# Mutating a minibinder against a Yersinia ruckeri proteinase inhibitor

The target is the alkaline proteinase inhibitor of Yersinia ruckeri. The site spans several strands, neighbouring loops and the amino-terminal segment, mixing hydrophobic patches with charged side chains.

Target sequence: SSLVLPKVGDLSGQWQLQLNVSGAKICDIELKNTPITPDLIWHASGDTDCLSQLLGSAPQGWRPTPDGIMLTDETGSAVAFFERAQNGYENTLPDDAGVIVLRRVQE

Starting binder sequence: KRTRAFYVRKFKADVKFLQKRLRKKIKRVRAEGGPDVPEKIARARRIFLIEVPVVPRRLLYHLRKLQ

Predicted complex (target, then binder):
């Protein structure tokens, strides 16, 4: 199978993060086309309090990988990785703590 | 506001993150099983090799801006 890096323009836009358990809050996040670091890291922004609670820190950047989407701090260091899956992008938490799903906003 | 030591620490953490991610993927692939386990592991290793050079490229970018 191909290991082609997805284009930034194909992944940019409005997304939502949610832990896959009953009653979990939905956190809004935008993956922007605006670079932080040229050709390496792009700007991300959203509901900082929601994202911090869900991820441990609020991401400030993002980048595509061959198998998913990396959310990062402003230096490009990893905050959370979401692997491509059937229903969007998934971050499986350790110790059976659940799965965080990253999905594009449909409207 | 950031130092060289700060960025080197970030570089080391990012390498560890990639290594941990690869190990978790291999463990998951083996647990799921099936005839395509060797191919799935090879793919995970190829992705790791694509991703590893990004870390020093980003470090170099930041170190050059400190000058």
């Amino acid at each position: 199978s191909s290991l082609v890096l997805p284009k930034v323009g194909d992944l940019s836009g409005q997304w939502q993060l949610q832990l896959n358990v009953s009653g979990a809050k939905i956190c809004d996040i935008e993956l922007k086309n605006t670079p932080i670091t040229p050709d390496l890291i792009w700007h991300a922004s959203g509901d900082t309090d929601c994202l911090s609670q869900l991820l441990g820190s609020a991401p400030q950047g993002w980048r595509p990988t061959p198998d998913g989407i990396m959310l990062t701090d402003e230096t490009g260091s990893a905050v959370a990785f979401f692997e491509r899956a059937q229903n969007g992008y998934e971050n499986t938490l350790p110790d059976d703590a659940g799965v965080i799903v990253l999905r594009r906003v449909q409207e | 506001k950031r130092t060289r030591a700060f960025y080197v620490r970030k570089f080391k953490a990012d390498v560890k993150f990639l290594q941990k991610r690869l190990r978790k993927k291999i463990k998951r692939v083996r647990a799921e099983g099936g005839p395509d386990v060797p191919e799935k592991i090879a793919r995970a290793r190829r992705i790791f090799l694509i991703e590893v050079p990004v870390v020093p490229r980003r470090l170099l970018y930041h170190l050059r801006k400190l000058q």

The 67-residue minibinder meets this site with two helices. Every structure and outcome here is computed, and none has been measured. Each mutant is built from, and compared with, the best design so far, called the incumbent.

Mutant 1. The binder mutations are Lys10 to Leu in helix 1, with Glu51 to Phe and Arg57 to Tyr in helix 2. Originally, Lys10 forms a salt bridge with target Asp73, Glu51 pairs with target Arg63 while touching Thr65 and Pro66, and Arg57 rests against target Leu40. The mutant underperforms by a wide margin in silico and is dropped. It cannot be placed reliably on the target, so its contacts are unknown, though removing salt-bridging charges may contribute.

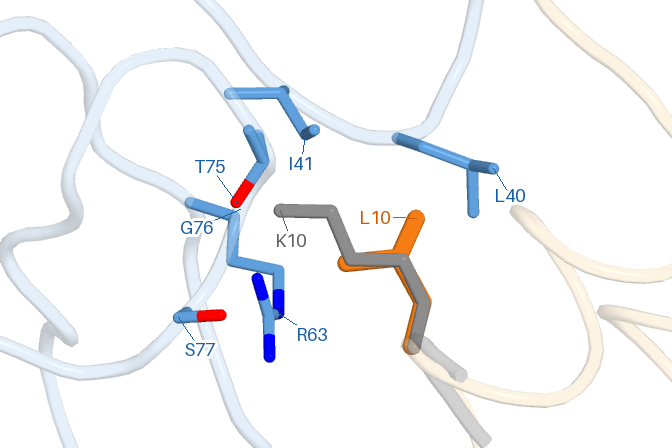
Binder Lys10 to Leu near target Leu40, Arg63 and Thr75, with the old binder overlaid on the new pose, the old side chain gray, the new one orange and target residues blue. Only one of the repeated predictions is pictured each time, with dashes for its possible hydrogen bonds; some don't hold up in repeat predictions, and the text doesn't count them.

Mutant 2. Lys10 to Leu now comes with Arg57 to Val, replacing the binder's partners for target Asp73 and Leu40. This mutant also badly underperforms, again without a trustworthy pose. Binder Glu51 is intact, so suspicion falls on positions 10 and 57, whose effects cannot be separated.

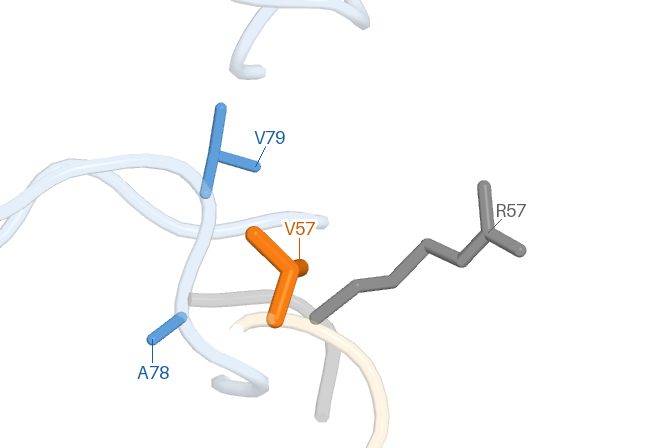
Binder Arg57 to Val near target Ala78 and Val79, with the old binder overlaid on the new pose.

Mutant 3. Phe17 to Val shrinks a helix 1 residue that lies against target Met70, Ala78 and Phe81, while Glu51 to Ser replaces the partner of target Arg63. In silico, the pair underperforms. Binder Val17 only grazes target Ala78, and Ser51 holds no lasting contact. Lost hydrophobic coverage, the lost salt bridge or both are probably responsible.

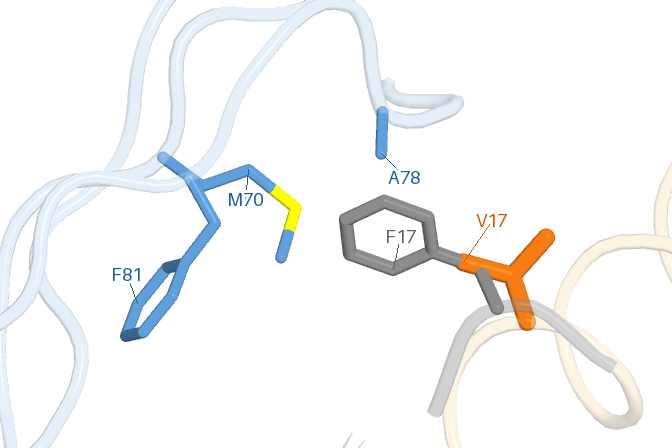
Binder Phe17 to Val beside target Met70, Ala78 and Phe81.

Mutant 4. Lys24 to Arg alters a helix 1 residue that just brushes target Thr92. The mutant outperforms the starting design in silico and becomes the incumbent. Arg24 hydrogen-bonds to the backbone of target Thr92 and leans against Pro94. Arginine keeps the positive charge, and its longer reach and flat guanidinium group probably suit this spot better.

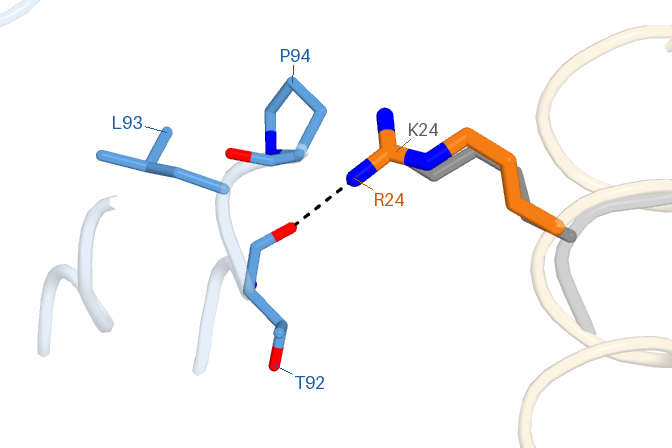
Binder Lys24 to Arg beside target Thr92, Leu93 and Pro94.

Mutant 5. Arg28 to Lys changes a helix 1 partner of target Glu83, and Val54 to Thr changes a helix 2 residue in marginal contact with target Arg63. Together they underperform the incumbent. Lys28 keeps the salt bridge and Thr54 the marginal contact, so contacts at these positions do not explain the decline.

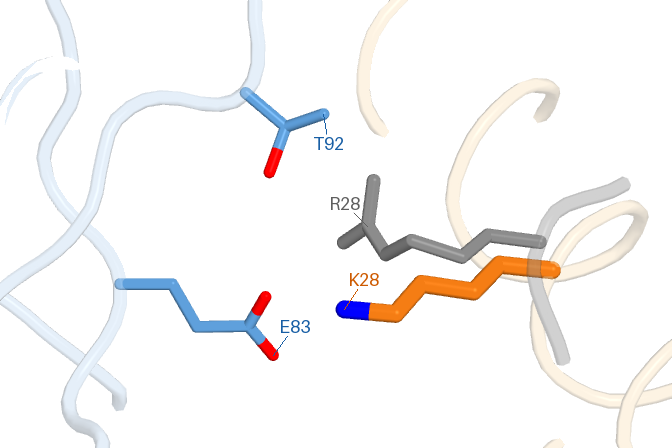
Binder Arg28 to Lys beside target Glu83 and Thr92.

Mutant 6. The binder takes Arg21 to Leu and Arg28 to Tyr in helix 1, plus His62 to Asn in helix 2. Beforehand, Arg21 lies on target Phe81, Arg28 pairs with target Glu83, and His62 touches target Thr75 and hydrogen-bonds to its backbone. The combination severely underperforms in silico. Leu21 still meets Phe81, but Tyr28 has no stable partner and Asn62 keeps only the hydrogen bond. The missing salt bridge and reduced packing are plausible causes, though neither is isolated.

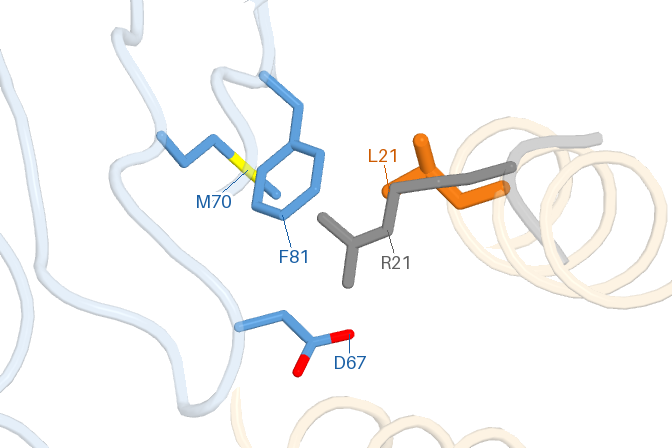
Binder Arg21 to Leu beside target Asp67, Met70 and Phe81.

Mutant 7. Arg46 to Ala trims a helix 2 side chain that rests on target Leu3. The predicted result is level with the incumbent, which stays. Ala46 scarcely reaches Leu3, suggesting that this packing is dispensable or that small gains nearby make up for it.

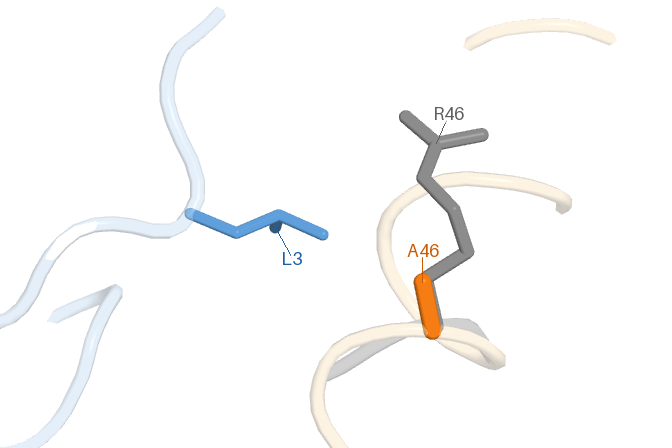
Binder Arg46 to Ala beside target Leu3.

Mutant 8. Val8 to Glu puts a negative charge at a helix 1 position with no sustained target contact. The mutant underperforms in silico. Glu8 makes no lasting contact either, and scattered shifts elsewhere offer no clear explanation. The effect may be indirect, through the binder's fold or charge distribution.

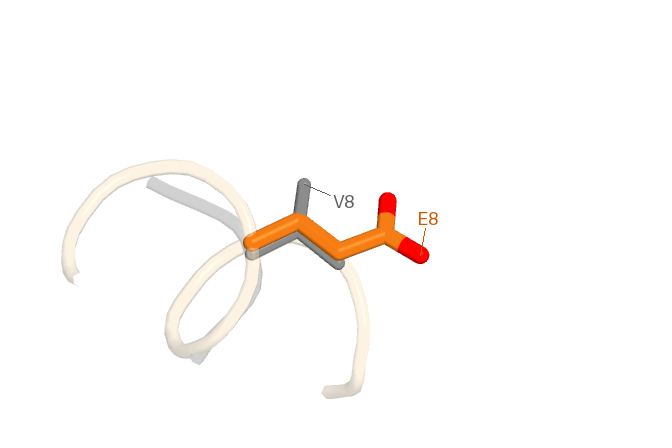
Binder Val8 to Glu, with no target residue near enough to be drawn.

Mutant 9. Val55 to Phe and Arg58 to Ile both fall in helix 2. Val55 has no regular partner, while Arg58 hydrogen-bonds to the backbone of target Thr75 and Gly76, touches Gly76 and sits near the positive target Arg63. This mutant outperforms the incumbent in silico, and both mutations are carried forward. Ile58 nestles against target Ile41 and Gly76, and Phe55 skims target Arg63, Met70 and Gly76. Relieving charge repulsion while adding nonpolar surface may outweigh the lost hydrogen bonds, but neither mutation can be credited alone.

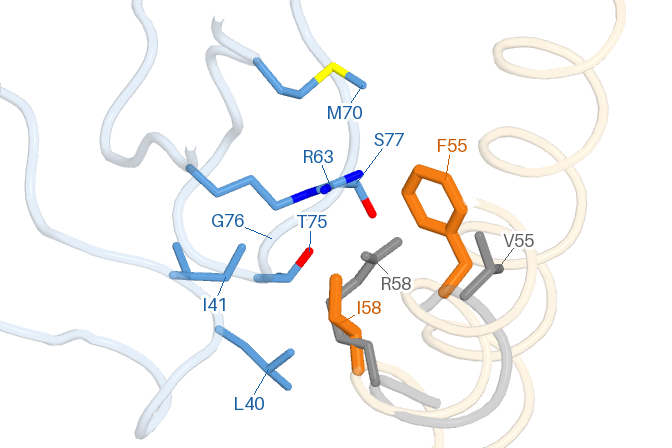
Binder Arg58 to Ile and Val55 to Phe near target Ile41, Arg63, Met70 and Gly76.

Mutant 10. Ile50 to Phe enlarges a helix 2 residue lying against target Leu3 and Pro66. Computed performance is essentially unchanged, and the mutation is set aside. The ring meets the same residues, so extra bulk alone seems to add little.

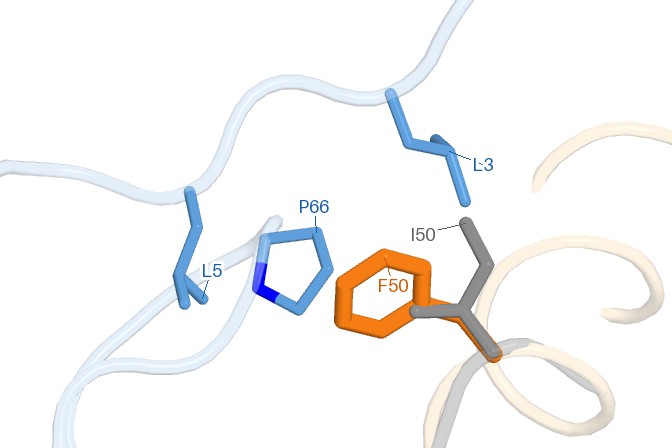
Binder Ile50 to Phe beside target Leu3, Leu5 and Pro66.

Mutant 11. Ile50 to Tyr, at that same patch, is combined with Arg57 to Glu, which reverses the binder's charge next to target Leu40. The mutant roughly ties with the incumbent and is not kept. Both new residues retain the old partners. Leucine presumably meets the hydrocarbon stem of residue 57, which arginine and glutamate both supply.

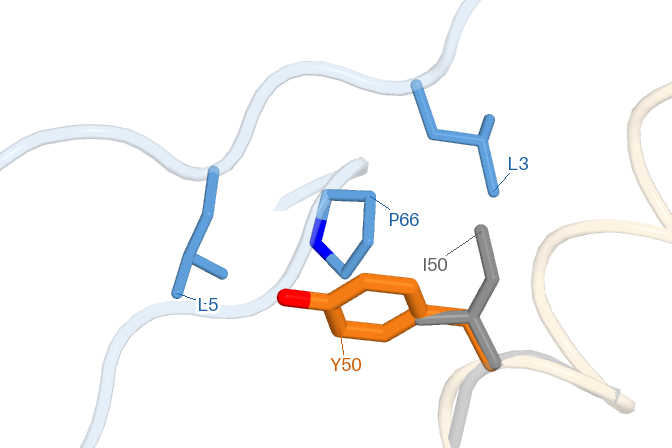
Binder Ile50 to Tyr beside target Leu3, Leu5 and Pro66.

Mutant 12. The binder mutations are Arg2 to Tyr, Pro38 to Ala and Arg57 to Glu. Arg2, in a loop, forms a salt bridge with target Glu74; binder Pro38, in helix 2, has no persistent contact; and Arg57 touches target Leu40. In silico it is another draw, so the incumbent stands. Tyr2 hydrogen-bonds to Glu74, perhaps standing in for the salt bridge, while Ala38 remains unengaged and Glu57 still meets Leu40.

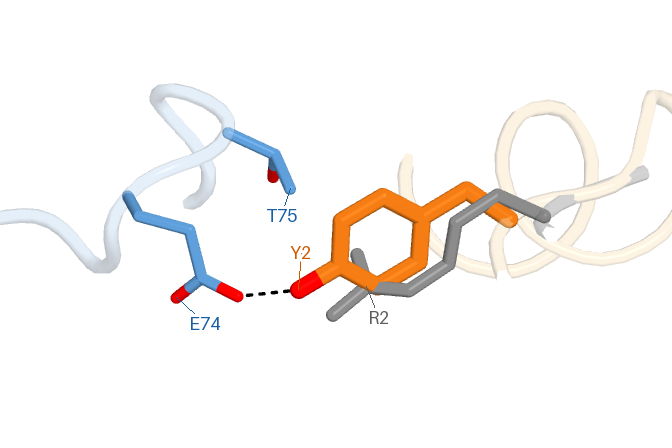
Binder Arg2 to Tyr beside target Glu74 and Thr75.

Mutant 13. Lys12 to Arg in helix 1 joins Ile50 to Tyr and Pro56 to Arg in helix 2. Of the old residues, only Ile50 consistently touches the target, at Leu3 and Pro66. The trio outperforms in silico and gives the new incumbent. Tyr50 now also reaches target Leu5, while neither arginine engages the target. Since Tyr50 brings no gain in mutant 11, it may not be the cause. Proline disrupts helical hydrogen bonding, so replacing it could help seat helix 2, but that mutation is not tested alone.

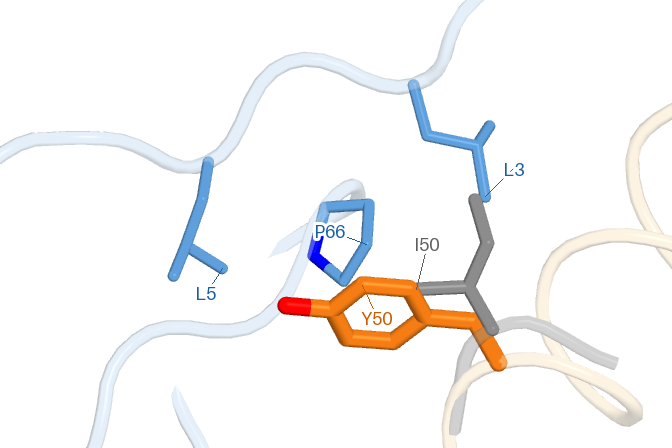
Binder Ile50 to Tyr with target Leu3, Leu5 and Pro66.

Mutant 14. Arg21 to Asn and Phe55 to Trp replace binder residues that lie against target Phe81 and Met70, respectively. The mutant performs on a par with the incumbent in silico and is not adopted. Trp55 spreads across target Arg63, Met70, Gly76, Ser77 and Ala78, whereas Asn21 hardly reaches Phe81. A gain and a loss may cancel, or both mutations may be neutral.

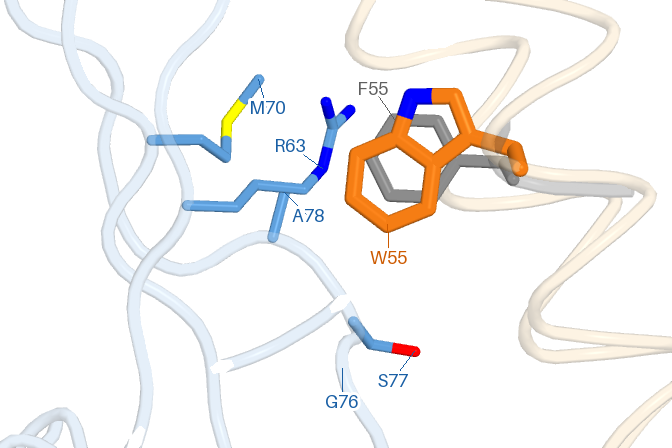
Binder Phe55 to Trp beside target Arg63, Met70, Gly76, Ser77 and Ala78.

The best design overall is mutant 13, which carries Lys12 to Arg, Lys24 to Arg, Ile50 to Tyr, Val55 to Phe, Pro56 to Arg and Arg58 to Ile. It far outperforms the starting binder in silico, and its interface is predicted with confidence.

Final binder sequence: KRTRAFYVRKFRADVKFLQKRLRRKIKRVRAEGGPDVPEKIARARRIFLYEVPVFRRILLYHLRKLQ

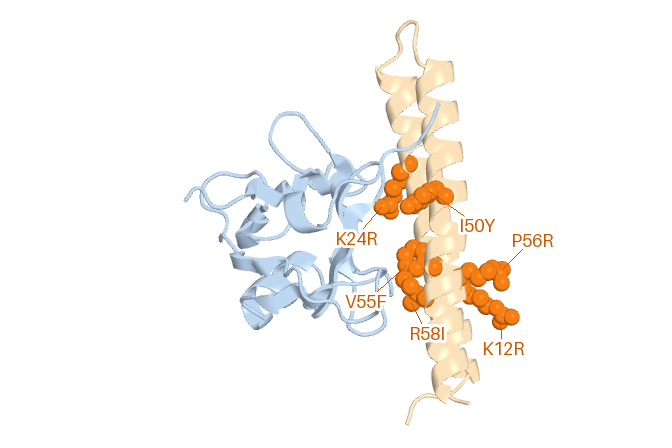
The final complex, with the target pale blue, the binder pale orange and side chains that differ from the start as orange spheres.

What does this target want from a binder? In helix 1, the predictions favor a large hydrophobic residue such as Phe17 over target Met70, Ala78, Ala80 and Phe81. Polar partners flank it: binder Lys10 for target Asp73, Asp14 for target Ser77, and Lys25 and Arg28 for target Glu83. Arginine at binder position 24, beside target Pro94, is the only improvement traced to a single mutation.

In helix 2, the predictions favor keeping Glu51 opposite target Arg63, with nonpolar residues at 55 and 58 facing target Met70 and Ile41. Binder position 50 accepts isoleucine or an aromatic ring against target Leu3 and Pro66, position 57 tolerates either charge, and position 56 may do better without proline.

The predictions argue against glutamate at binder position 8 and, less certainly, against a positive residue at 58 near target Arg63. Every mutant that removes the charge at binder position 10, 28 or 51 underperforms, although each also carries other mutations, so those salt bridges are best preserved.